# Reshaping a minibinder's interface with a ferredoxin

The target, a ferredoxin from Hyphomonadaceae: MAYRIHIHRRSTHWAKPSEGNITLDEVKALALKYPYLDFVEREERVGIGQCCGGKVCWTDDNILMGFQFAEGQLTADYVDDETVCRALYLAGLLKAKVQGDEGEFYRAGADGVEHYKS

The starting binder, 91 residues long: QSSSSEEYNERFNNVVRGFYMIIKRMLKKKARETGNEELYSSMSEEVEELYQRVQKEGESAPPEEADEVIARALREFDELLDKLLEKLESN

Here is the predicted structure of the unmutated complex.
């Protein structure tokens, strides 16, 4: 199973959506504000013609390094220190946290990134 | 209640450190693409100097000003990034 990181406003990334959500509108607005971000809409039918998801991508990077929006969170499937740094940047702008699949939270450290359990 | 100063400091550090690393990656890639890899070391030093200055300025900011302080820091980084990318393009 691939290790992932999640950007979210909940107590933990697997908590019920009612605890707190990042909205699609917030994500789109963020991507429009900064020229080094793109939001790539994923075509998905919910009723007649409504787009309900997409990926935040970096203009300087591979789309695989992007963050998929779903259910009030952003998720990255490819994770290294650089991806965590990009996640921390986005999370800070969204007033959110970065958490890995093993439950660890990430933050900026003196030598790059570090993780901790809450 | 939880300390808003600690939450501010973590948020500020996450944004600023994250963007600092992103900028260095962008500059390194552009330097390689334009054949100007010899310029990256000095450009990385300029980014590091700005990072240290921005960190000092953020340490004393009150938490209620967090969005404004972060936006200013990002604007300074954006301006430096634009300057350095232009230098790589024109060299």
């Amino acid at each position: 199973m691939a290790y992932r990181i999640h950007i979210h406003r909940r107590s933990t990334h697997w908590a019920k959506p009612s605890e707190g959500n990042i909205t699609l509108d917030e994500v789109k607005a963020l991507a429009l504000k900064y020229p080094y971000l793109d939001f790539v809409e994923r075509e998905e039918r919910v009723g007649i013609g409504q787009c309900c998801g997409g990926k935040v991508c970096w203009t300087d990077d591979n789309i695989l390094m992007g963050f998929q929006f779903a259910e009030g969170q952003l998720t990255a499937d490819y994770v290294d220190d650089e991806t965590v740094c990009r996640a921390l940047y986005l999370a800070g702008l969204l007033k959110a946290k970065v958490q890995g699949d093993e439950g660890e939270f990430y933050r900026a450290g003196a030598d790059g990134v570090e993780h901790y359990k809450s | 209640q939880s300390s808003s100063s600690e939450e501010y400091n973590e948020r500020f550090n996450n944004v600023v450190r994250g963007f600092y690393m992103i900028i260095k990656r962008m500059l390194k890639k552009k330097a390689r693409e334009t054949g100007n890899e010899e310029l990256y070391s000095s450009m990385s030093e300029e980014v590091e100097e700005l990072y240290q200055r921005v960190q000092k300025e953020g340490e004393s900011a009150p938490p209620e000003e967090a969005d404004e302080v972060i936006a200013r820091a990002l604007r300074e980084f954006d301006e430096l990034l634009d300057k350095l990318l232009e230098k790589l393009e024109s060299n």

The site centres on a target helix carrying E82, C85, R86, L88, Y89, G92 and L93. To one side lie the target's Y36, W58 and acidic D60; to the other, its A108 and basic K95 and R107. The binder lays its first helix across this surface, with further contacts from its third.

Nothing here is measured in a lab: the structures are predicted, and each effect is judged from a computed assessment of the interface. Every mutation is in the binder, and each mutant is built on, and compared with, the running best.

## The first helix, from the basic patch to the acidic loop

With R11N and N14W together, the modelled interface deteriorates sharply. In the starting binder, R11 hydrogen-bonds to the backbone of target G92 and rests against K95, while N14 lies against target L88 and hydrogen-bonds to the backbone of A108. The mutant has no reliable placement on the target. Shortening one side chain and enlarging the other may disrupt both hydrogen bonds, but their effects cannot be separated.

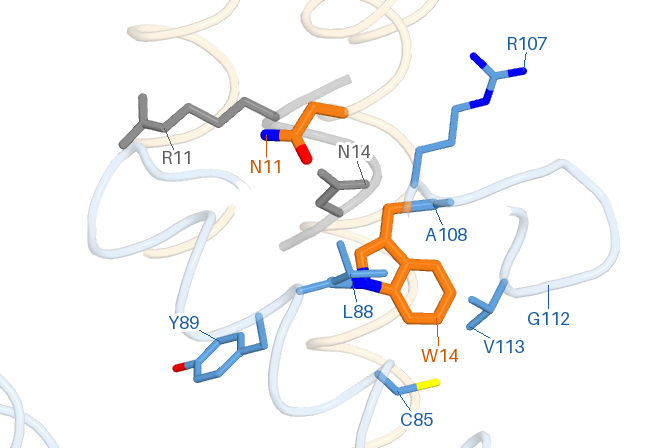
N14W and R11N near target L88, Y89, R107 and A108, with old side chains gray, new ones orange and target residues blue. Throughout, dashed lines are the polar contacts of just the one model drawn; the discussion ignores those that don't recur across predictions.

The next mutant combines N13A and K29R, and the modelled interface improves. Position 13 only grazes target A108, before and after, and R29 keeps the hydrogen bond that lysine makes to the backbone of target D60. Alanine favors helices and arginine suits an acidic loop, but these unchanged contacts do not explain the gain. Both mutations enter the running best.

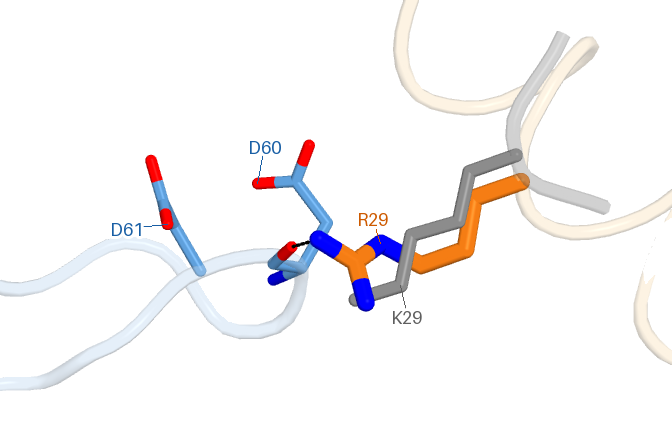
K29R beside target D60 and D61.

Pairing N14L with M26D makes the modelled interface deteriorate severely, leaving no dependable pose. Leucine cannot form a side-chain hydrogen bond to the backbone of target A108. Aspartate, replacing a methionine that lies against target Y36 and D60, would bring negative charge close to an acidic residue. Either could be responsible.

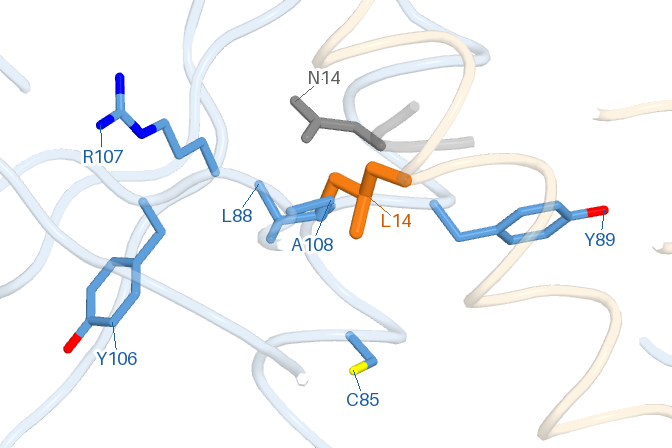
N14L among target C85, L88, Y89, R107 and A108.

For R11K with F19W, the modelled interface deteriorates greatly. K11 keeps the positive charge but loses the hydrogen bond to target G92 and only brushes K95. W19 retains phenylalanine's contacts with target Y36 and Y89 and also reaches W58. Elsewhere, a salt bridge that the running best forms between binder E10 and target K97 disappears. Even a conserved charge and an added aromatic contact can accompany a poorer prediction.

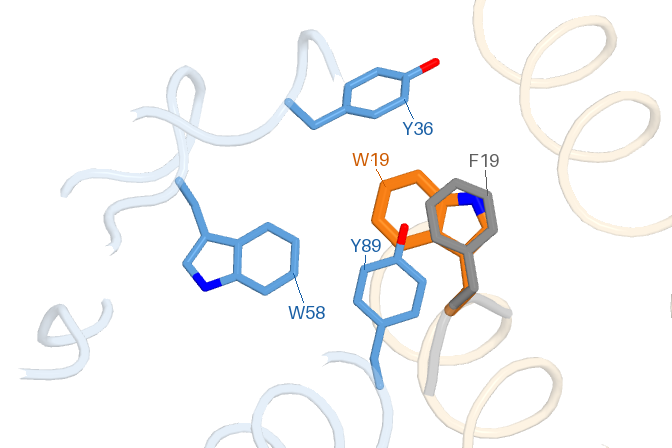
F19W with target Y36, W58 and Y89.

Under the single mutation E10R, the modelled interface deteriorates steeply. Glutamate pairs with target K97 and lies against R107; arginine stays against R107 but gives up the salt bridge. Placing a positive charge beside these basic residues is the likely problem. Binder R17 gains a hydrogen bond to the backbone of target D111, evidently without compensating.

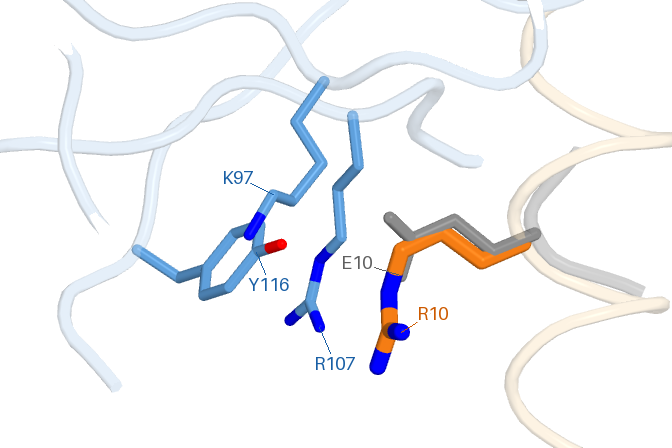
E10R near target K97, R107 and Y116.

When M26Y accompanies R29N, the modelled interface deteriorates. Y26 adds target P35 to the existing contacts with Y36 and D60, and N29 still hydrogen-bonds to D60. The losses lie farther along the helix: binder E10 parts from target K97, V15 from Y89, and R17 from A108. Although R17 finds new backbone hydrogen bonds at target G109 and G112, the pattern suggests that the helix settles less favorably overall.

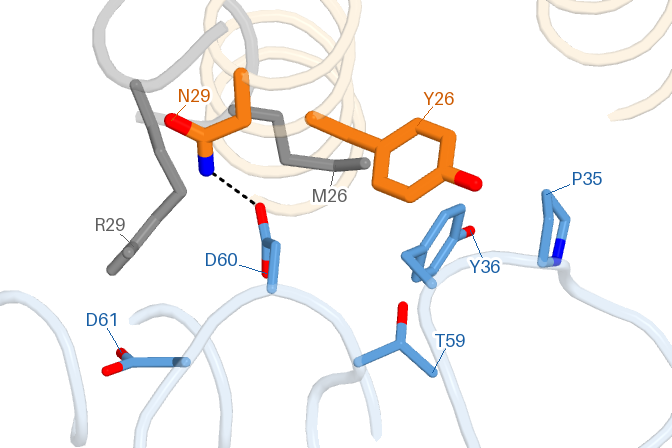
M26Y and R29N beside target P35, Y36, D60 and D61.

## Along the target's central helix

R11I and I22V come next, and the modelled interface deteriorates markedly. I11 cannot hydrogen-bond through its side chain and scarcely reaches target G92. V22, a carbon smaller than isoleucine, keeps target W58 and R86 but loses Y89. Binder E10 also slips off target R107. The cost may come from the missing hydrogen bond, the looser hydrophobic fit, or both.

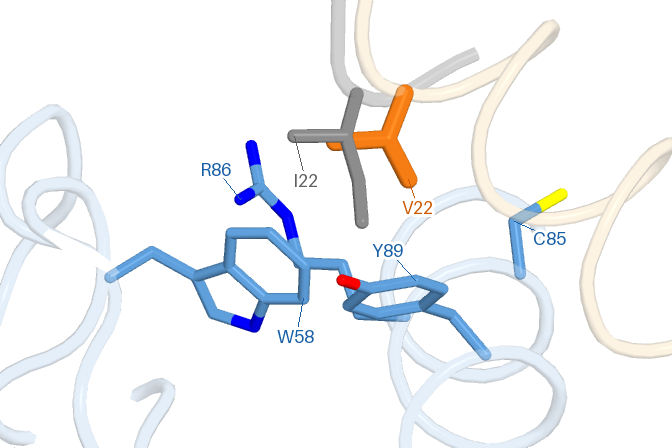
I22V among target W58, C85, R86 and Y89.

With N14Q and V15M, the modelled interface deteriorates drastically, and the binder's position becomes uncertain. Glutamine preserves the amide of N14, which bonds to target A108, but carries it one carbon farther out. Methionine lengthens a side chain already resting on target Y89 and G92. There may be too little room for one or both.

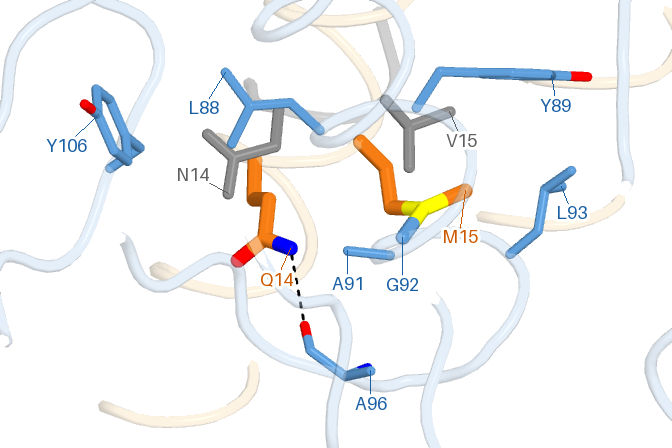
N14Q and V15M facing target L88, Y89, G92 and L93.

Given R17F alone, the modelled interface improves. Arginine lies against target A108, whereas phenylalanine spreads over C85, A108, G112 and V113. These small, largely nonpolar residues plausibly offer a better seat to a flat hydrophobic ring than to a flexible charged chain. R17F joins N13A and K29R in the running best.

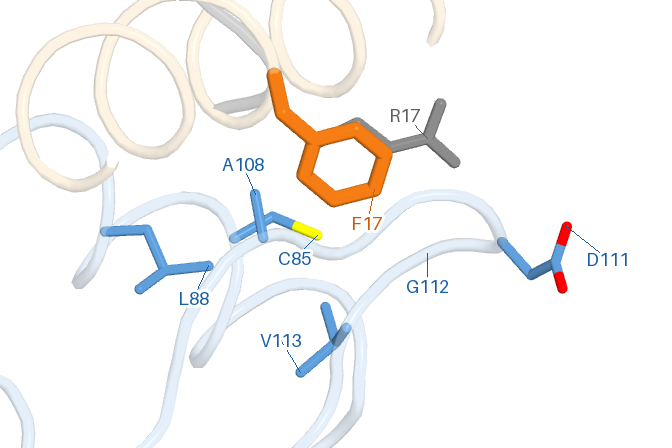
R17F with target C85, L88, A108, G112 and V113.

V15A leaves the modelled interface essentially unchanged. Valine touches target Y89, G92 and L93, while alanine keeps only G92. The lost contacts seem dispensable, or perhaps alanine's preference for helices offsets them. The running best keeps valine.

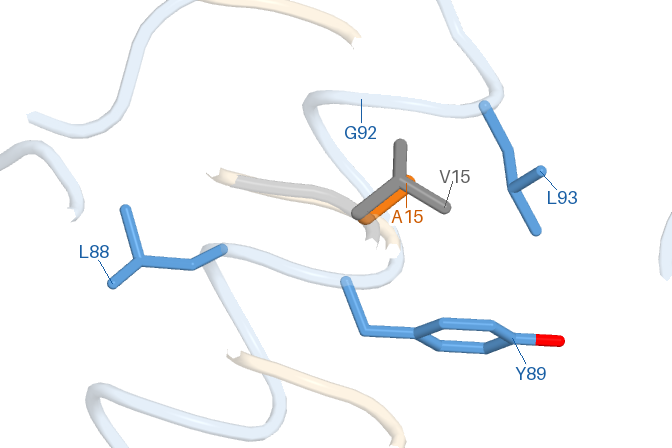
V15A opposite target L88, Y89, G92 and L93.

Combining V15A with M26R, the modelled interface holds steady. A15 again touches only target G92, and R26 stays against Y36 while forming a salt bridge with D60. Binder R29 gains a salt bridge to target E82, and L74 reaches L93, but at the helix's other end E10 and N14 lose R107, and R11 no longer rests on G92. The gains and losses may cancel, and neither mutation is kept.

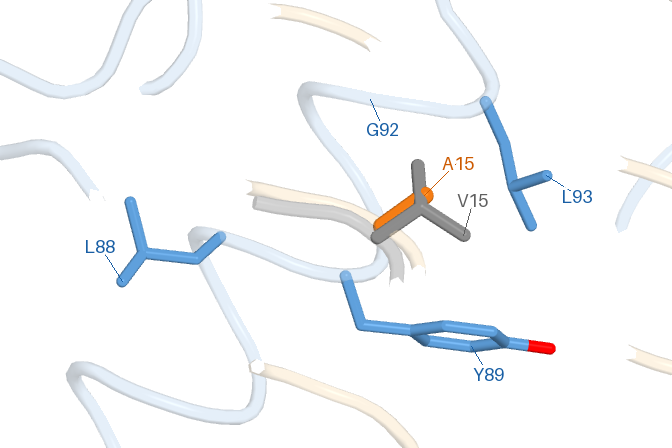
V15A near target L88, Y89, G92 and L93.

## The flanks of the site and the third helix

On its own, M26R makes no appreciable difference to the modelled interface. Here arginine merely skims target Y36 and D60, where methionine sits against both. The previous mutant's salt bridge to D60 is absent, which suggests that it is not a stable feature. Methionine stays.

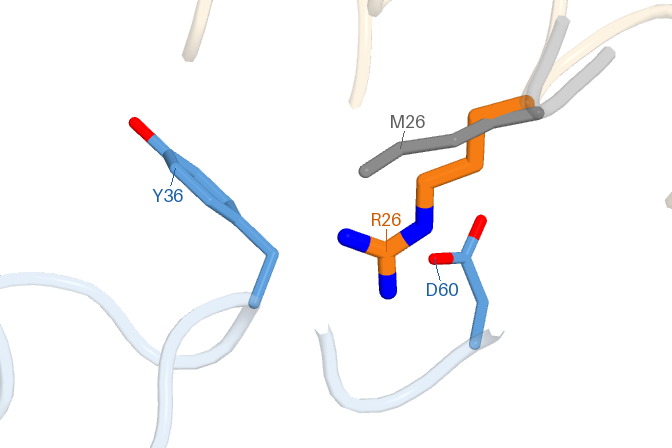
M26R beside target Y36 and D60.

After E10I, the modelled interface remains about level. Isoleucine gives up the salt bridge with target K97 and the hydrogen bond that E10 now makes to Y116, and has little contact with R107. Read alongside E10R, this suggests that avoiding positive charge here matters more than keeping the salt bridge. The mutation is not carried forward.

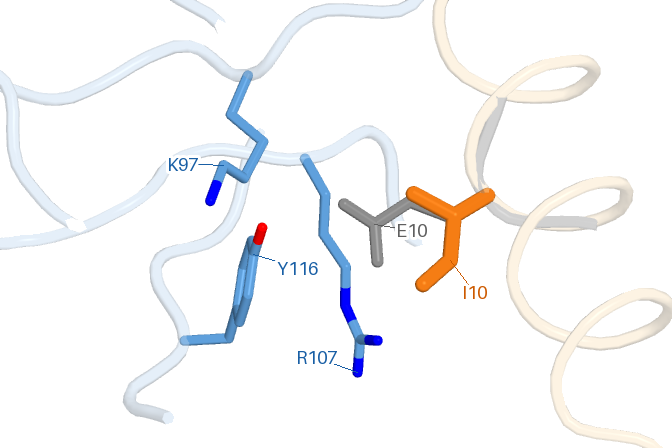
E10I near target K97, R107 and Y116.

The modelled interface deteriorates with R11L and L74M. L11 still lies against target K95 and removes a meeting of like charges, but it loses the hydrogen bond to G92. On the binder's third helix, M74 only grazes target Y34 and Y89, against which leucine fits closely. Every replacement of R11 so far accompanies a decline, hinting that its reach to the target backbone matters, though each comes with another mutation.

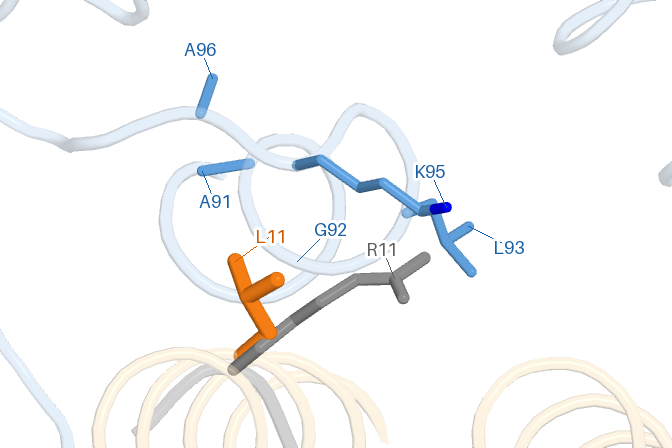
R11L with target A91, G92, L93, K95 and A96.

In the mutant carrying D67H and L81W, the modelled interface deteriorates substantially. D67 forms a salt bridge with target K95, and histidine makes no lasting contact in its place. Position 81 has no consistent contact with the target as either leucine or tryptophan. The lost charge pair is the visible explanation, although the bulky tryptophan could also disturb the binder's own fold.

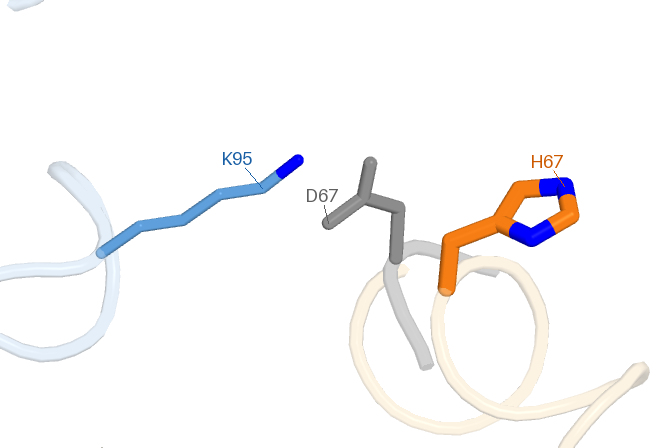
D67H beside target K95.

Made together, M26R and V69I leave the modelled interface much as it is. R26 once more sits loosely by target Y36 and D60, and position 69 has no persistent target contact before or after. A hydrogen bond from binder D78 to target Y36 disappears at no evident cost. The running best is unchanged.

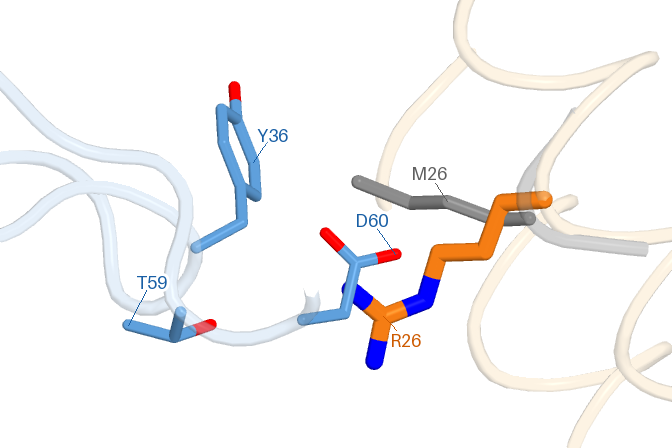
M26R near target Y36, T59 and D60.

With V15A and R29L, the modelled interface neither improves nor deteriorates noticeably. A15 retains only target G92; binder L74 moves onto target L93, and R11 stops resting on G92. L29 loses both the hydrogen bond to the backbone of target D60 and the salt bridge that R29 makes with D61 in the running best. Those polar contacts therefore look optional, at least alongside V15A. Neither mutation is adopted.

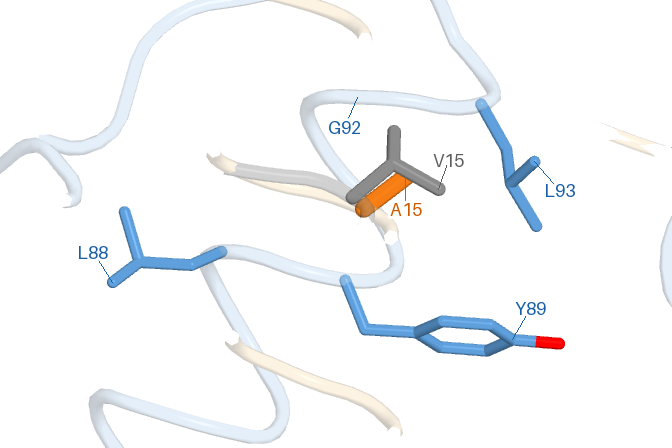
V15A facing target L88, Y89, G92 and L93.

## The whole interface

The best design overall carries N13A, R17F and K29R. Its modelled interface is greatly improved over the start and is predicted with confidence.

Its sequence: QSSSSEEYNERFANVVFGFYMIIKRMLKRKARETGNEELYSSMSEEVEELYQRVQKEGESAPPEEADEVIARALREFDELLDKLLEKLESN

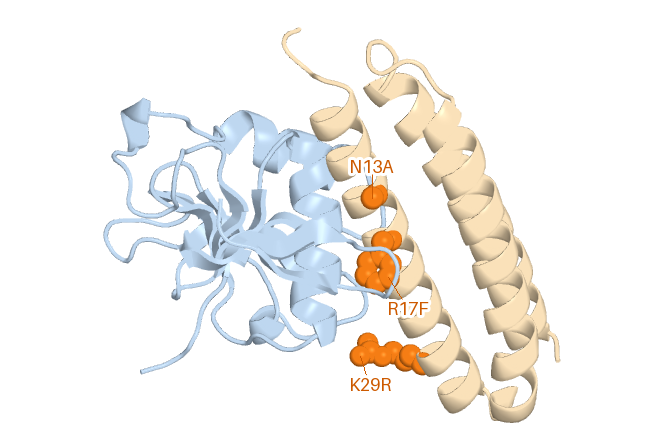
The whole final complex, with the target pale blue, the binder pale orange and the side chains that differ from the start as orange spheres.

The predictions favor a binder helix with a hydrophobic middle and well-placed polar groups around it. The clearest single gain is an aromatic ring at binder position 17, covering target C85, A108, G112 and V113. Binder F19, I22 and L74 supply nonpolar contact around target Y89 and its aromatic neighbors.

They also favor keeping binder R11 and N14, which hydrogen-bond to the target backbone at G92 and A108, and the acidic D67 opposite target K95. Like the case for F19, I22 and L74, this rests on paired mutations, so individual contributions remain uncertain.

Other binder positions are more forgiving: 15 accepts valine or alanine, 26 methionine or arginine, and 10 glutamate or isoleucine. A13 and R29 help as a pair, though leucine at 29 is tolerated alongside A15. The predictions argue most directly against positive charge at binder position 10, beside target K97 and R107, and more tentatively against a larger side chain at 14 or an acid at 26, next to target D60.